Designing a minibinder against a colicin D immunity protein domain

The target is a colicin D immunity protein domain-containing protein from Bacillales, and the sequence used may represent just one domain of it.

Target sequence: MDVNKYKKLMVDFLEEKMSADEFQTQYFKVFKGSDDIMGKPLFEILNGVFESADCYWHECLPGQETPFEISEQQLRKEINEALIKLNNLLNSR

The site runs across helices and loops. Target F28, F31, F43 and F50 form an aromatic patch near K32, while the acidic E51, D54, E59 and E69 lie toward a loop bearing P67 and F68.

The starting binder, 92 residues long: SRLREVVTALAEILEKLGIDESYIERARRVLEVPPEEELEAVKEARDAVSEVLEEEEIEDPEVKRALKRAYEFLDNVAEEGWPRKYLEAAQQ

Modelled complex:
């Protein structure tokens, strides 16, 4: 199980090395294609990131979020929070 | 979770539209099933939204967009491809 492939995508997005559209596409590809076996705490973090990317919409502006669509600003907030959780989980191992 | 927020909002929209209760119940099952049944419940909710979009005349373009976005979200979750072994391992 190589958690670093997920962490790299999240970090690259947060560091603006890839766009939100690129992040969504790549995260879907990696997460949907995964045969990895992972425990529940890790799954909850990584699936949460999938769901955040699933709601991202490039035309959604900050302050116009709905339950169905989030802006890039909101996505960045959610991915940053997920990365903190991921780092905490990895450090407790 | 975002899934639960989407489903909750979806059910509220369907209620306001006066959609047949059977569709609303199909959507709400996502919130009621144990984790090992969640993926199948998501597929059922997705199908319910698709049927509503095909069978009902929805005139409000923002409501129609919300239903289409709910469909796309649920479809991506349904197609996320998590094999059953991830969920089974997580529950051991």
């Amino acid at each position: 199980m190589d958690v670093n492939k997920y962490k790299k995508l999240m970090v690259d997005f947060l560091e603006e090395k890839m766009s939100a559209d690129e992040f969504q596409t790549q995260y879907f590809k990696v997460f949907k294609g995964s045969d990895d076996i992972m425990g529940k705490p890790l799954f909850e973090i990584l699936n949460g990131v999938f769901e955040s990317a699933d709601c991202y919409w490039h035309e959604c502006l900050p302050g116009q979020e709905t339950p169905f669509e989030i802006s890039e600003q909101q996505l960045r907030k959610e991915i940053n929070e997920a990365l903190i959780k991921l780092n905490n989980l990895l450090n407790s191992r | 979770s975002r899934l639960r927020e989407v489903v909750t909002a979806l059910a509220e929209i369907l209620e306001k539209l006066g959609i047949d209760e059977s569709y609303i119940e199909r959507a709400r099952r996502v919130l009621e099933v144990p984790p090992e049944e969640e993926l199948e419940a998501v597929k059922e909710a997705r199908d319910a939204v698709s049927e509503v979009l095909e069978e009902e005349e929805i005139e409000d373009p923002e409501v129609k967009r919300a239903l289409k976005r709910a469909y796309e979200f649920l479809d991506n979750v349904a197609e996320e491809g998590w094999p059953r072994k991830y969920l089974e391992a997580a529950q051991q």

It meets the target with helices 1, 4 and 5. Every structure and binding outcome here comes from computation, with no experiment behind it. Each design is made from, and compared with, the best so far, the incumbent.

1. E5I, E79K and E80A replace three binder glutamates: E5 grazes target P67, E79 grazes target K32, and E80 rests on target F31 and F50. The design scores level with the start, which remains the incumbent. I5 now packs on P67, K79 has no stable partner, and A80 keeps both phenylalanines, suggesting that this contact needs no carboxylate.

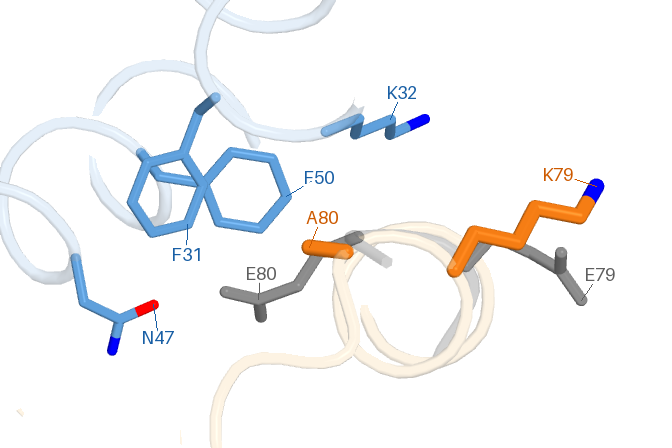
E80A and E79K near target F31, K32, N47 and F50, with old side chains gray, new ones orange and target residues blue. These views use one predicted model apiece and draw its polar contacts as dashes; some don't hold up in repeat predictions, and the text doesn't count them.

2. A9P and A70L alter two alanines lying against target F68, with A9 also touching target P67. The pair is predicted to be very harmful. No reliable binding pose emerges, so there are no contacts to read. Proline may disrupt helix 1, or leucine may crowd F68.

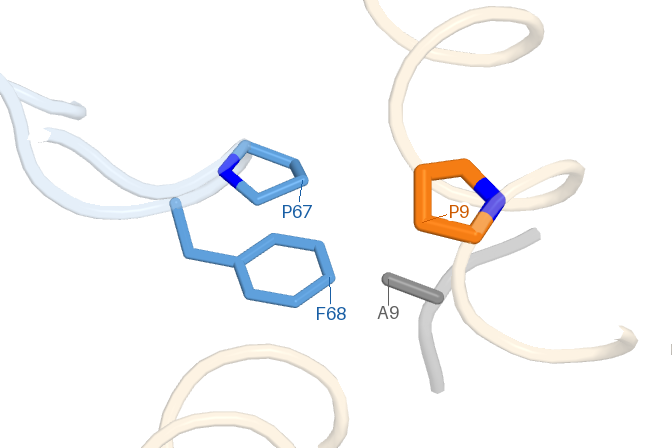
A9P beside target P67 and F68.

3. E79D shortens the acid that grazes target K32, and W82V removes a tryptophan resting on target F43. This is a better predicted binder and becomes the incumbent. D79 packs on K32 and forms a salt bridge with it, while V82 sits against target D35. Binder P83, R84 and L87 gain contacts with target F31, E51 and K40, respectively. Losing the bulky ring may let helix 5 settle closer, though either substitution could be responsible.

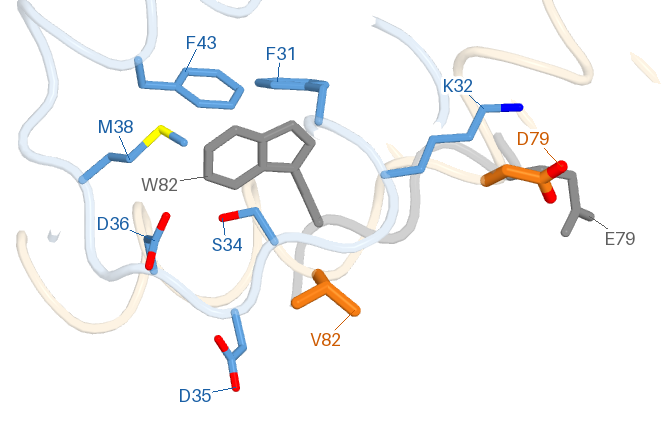
W82V and E79D with target F31, K32, S34, D35, D36, M38 and F43.

4. Next come E5T, I19L and P83H. Binder E5 brushes target P67, I19 has no lasting target contact, and P83 packs on target F31 and F43. The design scores far above the incumbent and replaces it. The new side chains themselves hardly touch the target, but the pose shifts: binder V82 reaches F31, R65 pairs with target E59, and R69 leaves target E69 for F68. Removing proline may relax helix 5 into a better fit, but no substitution is tested alone.

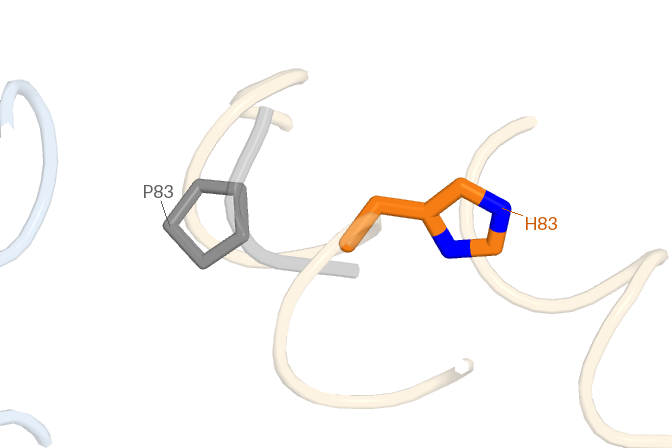
P83H, with the old binder laid onto the new pose and no target residue near enough to draw.

5. A9V enlarges the alanine against target P67 and F68. K85Y replaces a lysine that lies along target F31, S34, M38 and F43 and hydrogen-bonds to the backbone of the first two. The result is a much poorer predicted binder. V9 keeps its neighbors, but Y85 loses steady contact and the pose moves. A rigid ring probably cannot mimic lysine's flexible stem and amine tip.

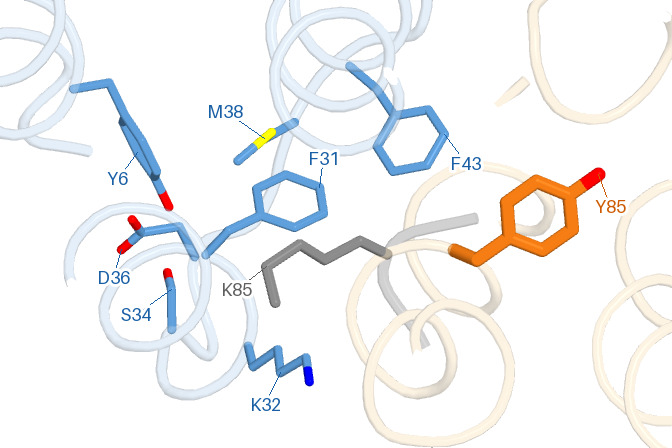
K85Y with target Y6, F31, K32, S34, D36, M38 and F43.

6. F73K changes a ring packed on target E51, D54 and C55, and G81S a glycine just reaching target K32. Together they score far below the incumbent. K73 hydrogen-bonds to the backbone of target D54 and F68, and S81 to that of target K32 and S34, but binder L3 loses its backbone bond to E51. Despite the surrounding acids, position 73 may suit a nonpolar side chain better.

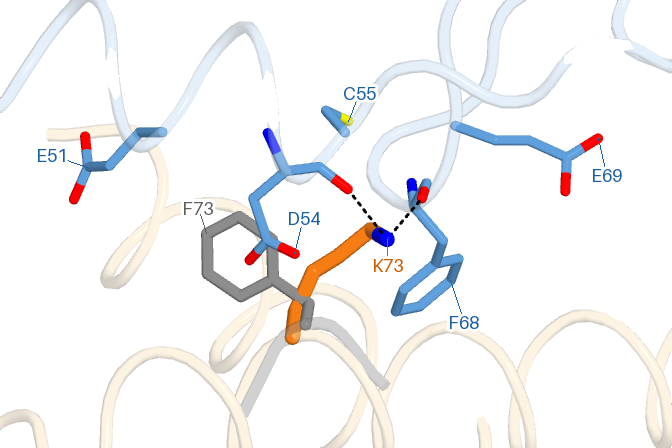
F73K among target E51, D54, C55, F68 and E69.

7. T5E and D79E restore two starting residues, where T5 skims target P67 and D79 packs on target K32. The reversal is predicted to be strongly harmful. E79 makes a salt bridge to K32, yet binder R65 loses target E59 and R69 loses target F68. The local contacts do not explain so large a drop.

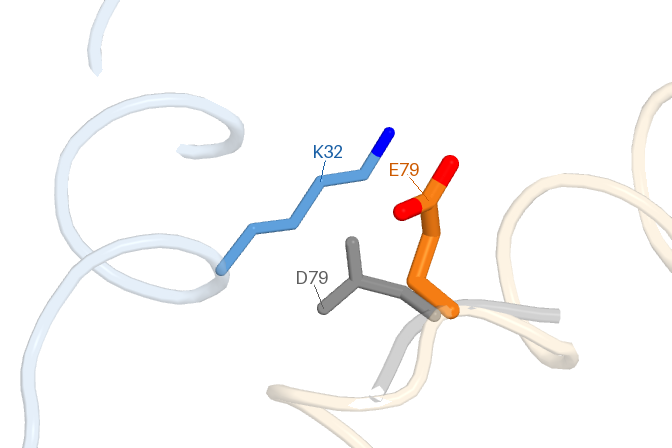
D79E beside target K32.

8. V6I, L10I and A66S surround target F68, which V6 and A66 pack against and L10 only grazes. The set is predicted to be harmless but no improvement, so it is not kept. All three new residues pack on F68, which seems to tolerate modest changes around it.

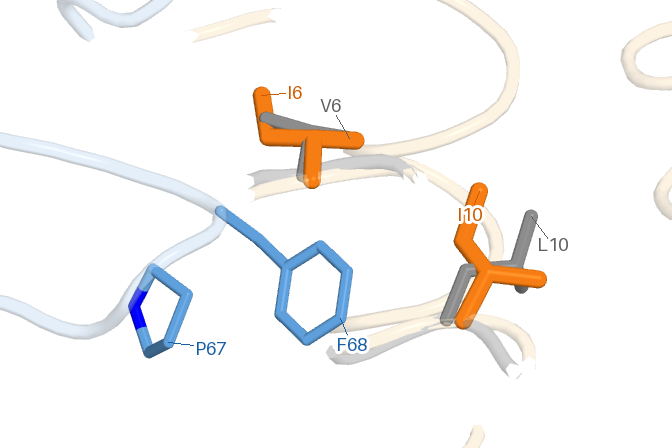
V6I and L10I near target P67 and F68.

9. A66F, E72Q and F73I all fall in helix 4. A66 touches target F68, E72 brushes target D54, and F73 covers target E51, D54 and C55. The design scores about even with the incumbent, which stays. F66 adds target T66, Q72 remains marginal, and I73 packs on D54 and F68. Position 73 apparently need not be aromatic.

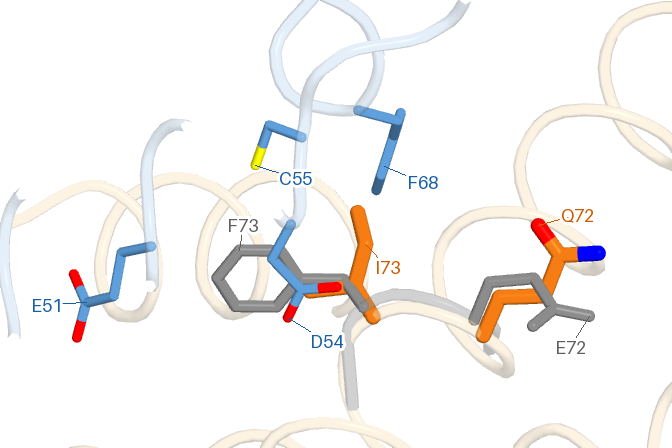
F73I and E72Q with target E51, D54, C55 and F68.

10. R65V and R69F remove two arginines. Binder R65 forms salt bridges with target E59 and E69, while R69 bonds to the backbone of target D54 and packs on target W57 and F68. This is a poorer predicted binder. V65 loses steady contact, and F69 packs on W57 and E69 without the hydrogen bond. Taking two positive charges from an acidic surface is the likely cost.

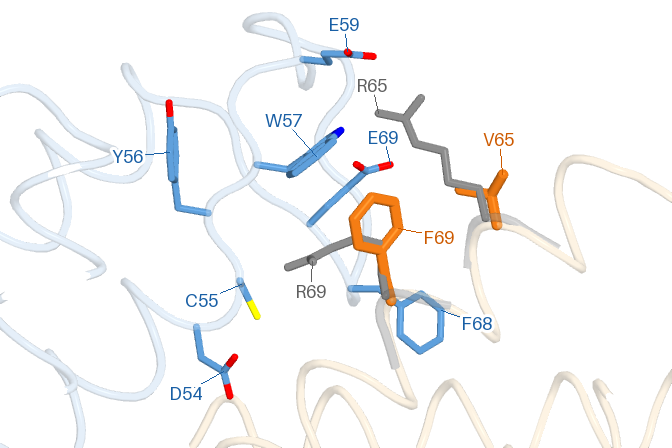
R69F and R65V with target D54, C55, Y56, W57, E59, F68 and E69.

11. F73E replaces the ring over target E51, D54 and C55, and Y86Q the ring on target F43. The design scores well below the incumbent. Q86 still touches F43, and E73 lies against D54, C55 and target F68. A carboxylate beside D54 probably meets repulsion, and glutamine offers F43 less nonpolar surface.

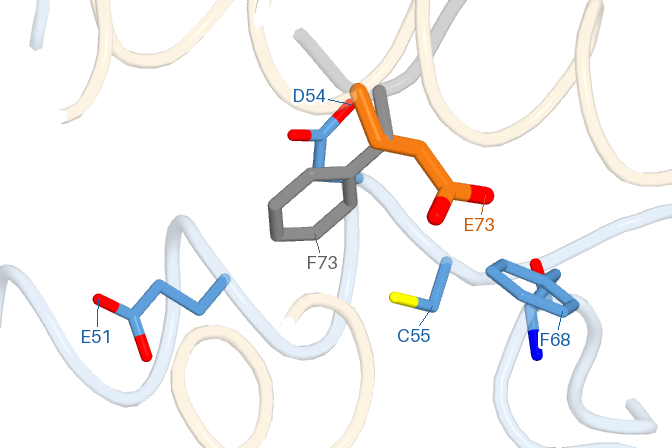
F73E with target E51, D54, C55 and F68.

12. R65K swaps the base that pairs with target E59 and E69. N76M replaces an asparagine that packs on target F28 and hydrogen-bonds to target K32 and D54. The combination is predicted to be very harmful. K65 keeps only E69, while M76 adds packing on target F50 but forms neither hydrogen bond. Extra nonpolar contact seems a poor exchange for those polar links.

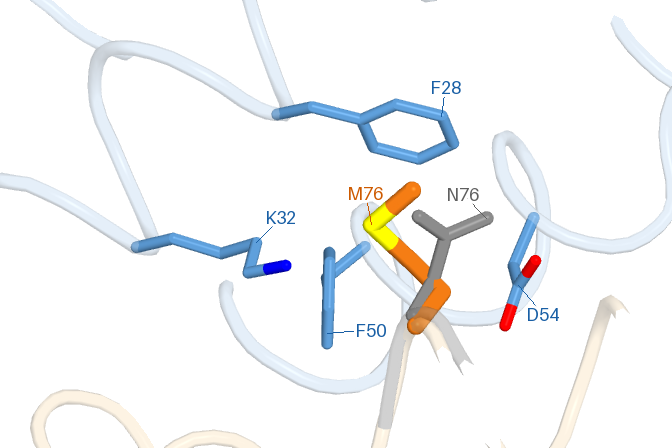
N76M among target F28, K32, F50 and D54.

13. A9M, E72T and F73E change the alanine on target P67 and F68, the glutamate grazing target D54, and the ring on target E51, D54 and C55. A much poorer predicted binder results. M9 and T72 keep the same neighbors, E73 again lies against D54, and binder L3 loses its bond to E51. Charge repulsion would fit both E73 designs, though methionine may also crowd the F68 loop.

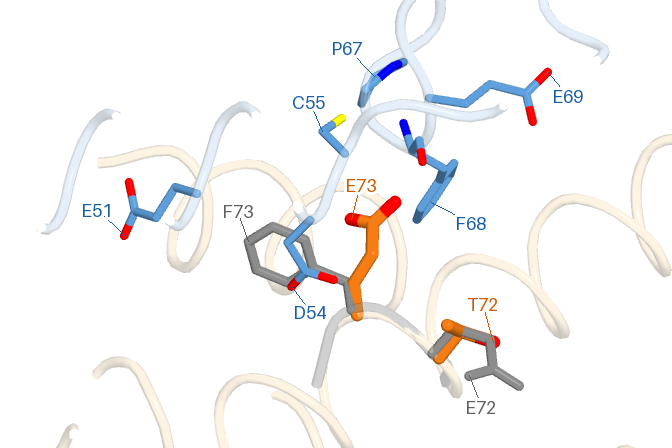
F73E and E72T with target E51, D54, C55, P67, F68 and E69.

14. In I13L, A89N and Q92M, the old residues respectively touch target F68, pack on target K40 and F43, and bond to the backbone of target M38. The design scores below the incumbent. L13 keeps F68, but N89 and M92 both lose steady contact, suggesting that the binder's C-terminal end contributes to the fit.

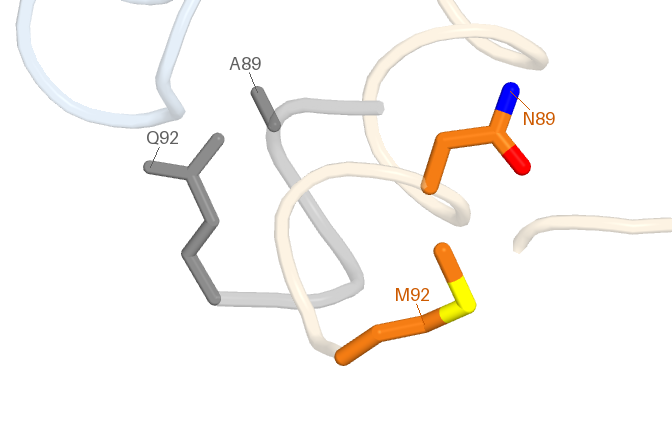
A89N and Q92M, with the old binder laid onto the new pose and no target residue near enough to draw.

15. S1A alters a residue brushing target E51, while L10W and A66V enlarge residues that respectively graze and pack on target F68. The design is predicted to be a far poorer binder. A1 stays marginal, and W10 and V66 both meet F68, but binder R69 loses that ring and its bond to target D54. Since phenylalanine was tolerated at 66, crowding by tryptophan is the likelier cause.

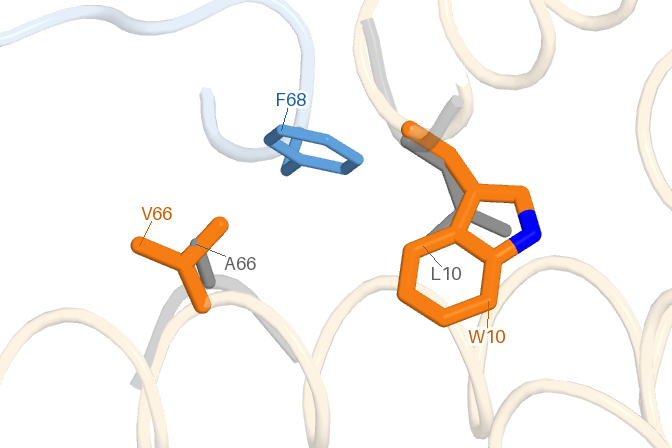
A66V and L10W around target F68.

16. A9K, F73I and D79N replace the alanine on target P67 and F68, the ring on target E51, D54 and C55, and the acid on target K32. The design scores far below the incumbent. K9 keeps both neighbors, I73 packs on D54, C55 and F68, and N79 scarcely reaches K32. Isoleucine was tolerated earlier, so suspicion falls on lysine against the nonpolar loop or the lost charge at 79.

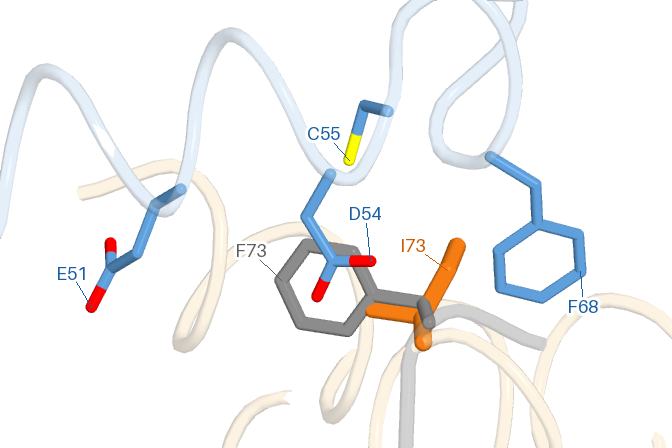
F73I with target E51, D54, C55 and F68.

17. D79K reverses the charge against target K32, and V82W enlarges a valine nestled among target F31, K32 and F50. These substitutions are predicted to be very harmful. K79 has no stable contact, and W82 lies on target S34 and D35 instead. Tryptophan seems too large for the valine's niche. K32 may also repel K79, although design 1 tolerated that lysine in the earlier pose.

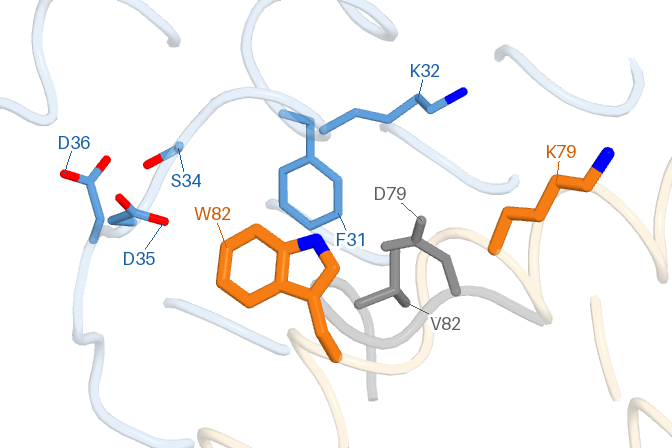
V82W and D79K, with the old binder laid onto the new pose, near target F31, K32, S34, D35 and D36.

18. A66Y, K85R and A89H enlarge the alanine on target F68, the lysine along target F31, S34, M38 and F43, and the alanine on target K40 and F43. The design is a much poorer predicted binder. Y66 adds target T66. R85 keeps the backbone bonds but packs only on S34, and H89 moves to target I37, M38 and G39. Both thus leave F43, which plausibly loosens helix 5.

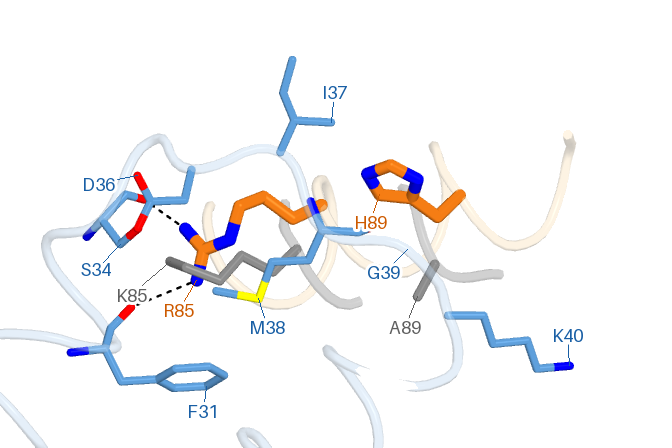
K85R and A89H with target F31, S34, D36, I37, M38, G39 and K40.

19. P61E, F73I and G81S change a proline with no steady target contact, the ring on target E51, D54 and C55, and the glycine grazing target K32. The design scores on a par with the incumbent and is not adopted. E61 stays clear of the target, I73 packs on D54, C55 and target F68, and S81 again bonds to the target backbone. Tolerance of S81 here points to K73 as the problem in design 6. Binder R65 loses target E59, as in design 9, so that bridge alone seems dispensable.

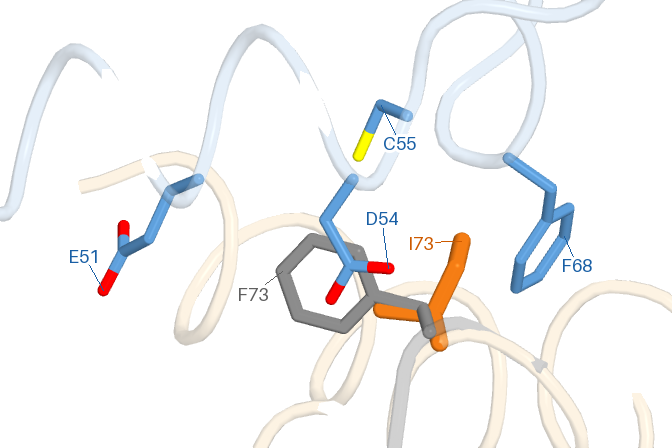
F73I against target E51, D54, C55 and F68.

The best is design 4, which carries E5T, I19L, E79D, W82V and P83H. It is a far better predicted binder than the start, with a confidently modelled interface.

Final sequence: SRLRTVVTALAEILEKLGLDESYIERARRVLEVPPEEELEAVKEARDAVSEVLEEEEIEDPEVKRALKRAYEFLDNVADEGVHRKYLEAAQQ

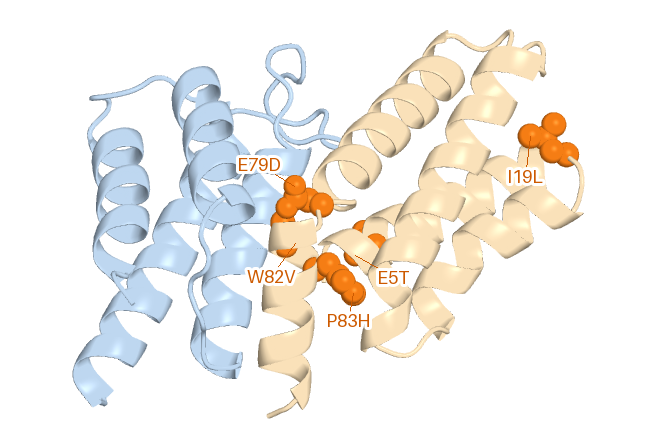
The whole final complex, with the target pale blue, the binder pale orange, and side chains that differ from the start as orange spheres.

The predictions favor a binder that surrounds target F68 with compact nonpolar residues at 6, 9, 13 and 70, while binder R2 and L3 hold target E51. They favor arginines at 65 and 69 facing the acidic surface, phenylalanine or isoleucine at 73, and asparagine at 76 linking target K32 and D54. Toward the aromatic patch, they favor aspartate at 79 beside K32, a small valine at 82, and helix 5 without its proline at 83, with binder K85, Y86 and A89 against target F43.

They disfavor charge at 73, tryptophan at 10 or 82, replacing K85, and anything larger than alanine at 9 or 89. Because the substitutions always came in groups, each of these preferences remains an inference.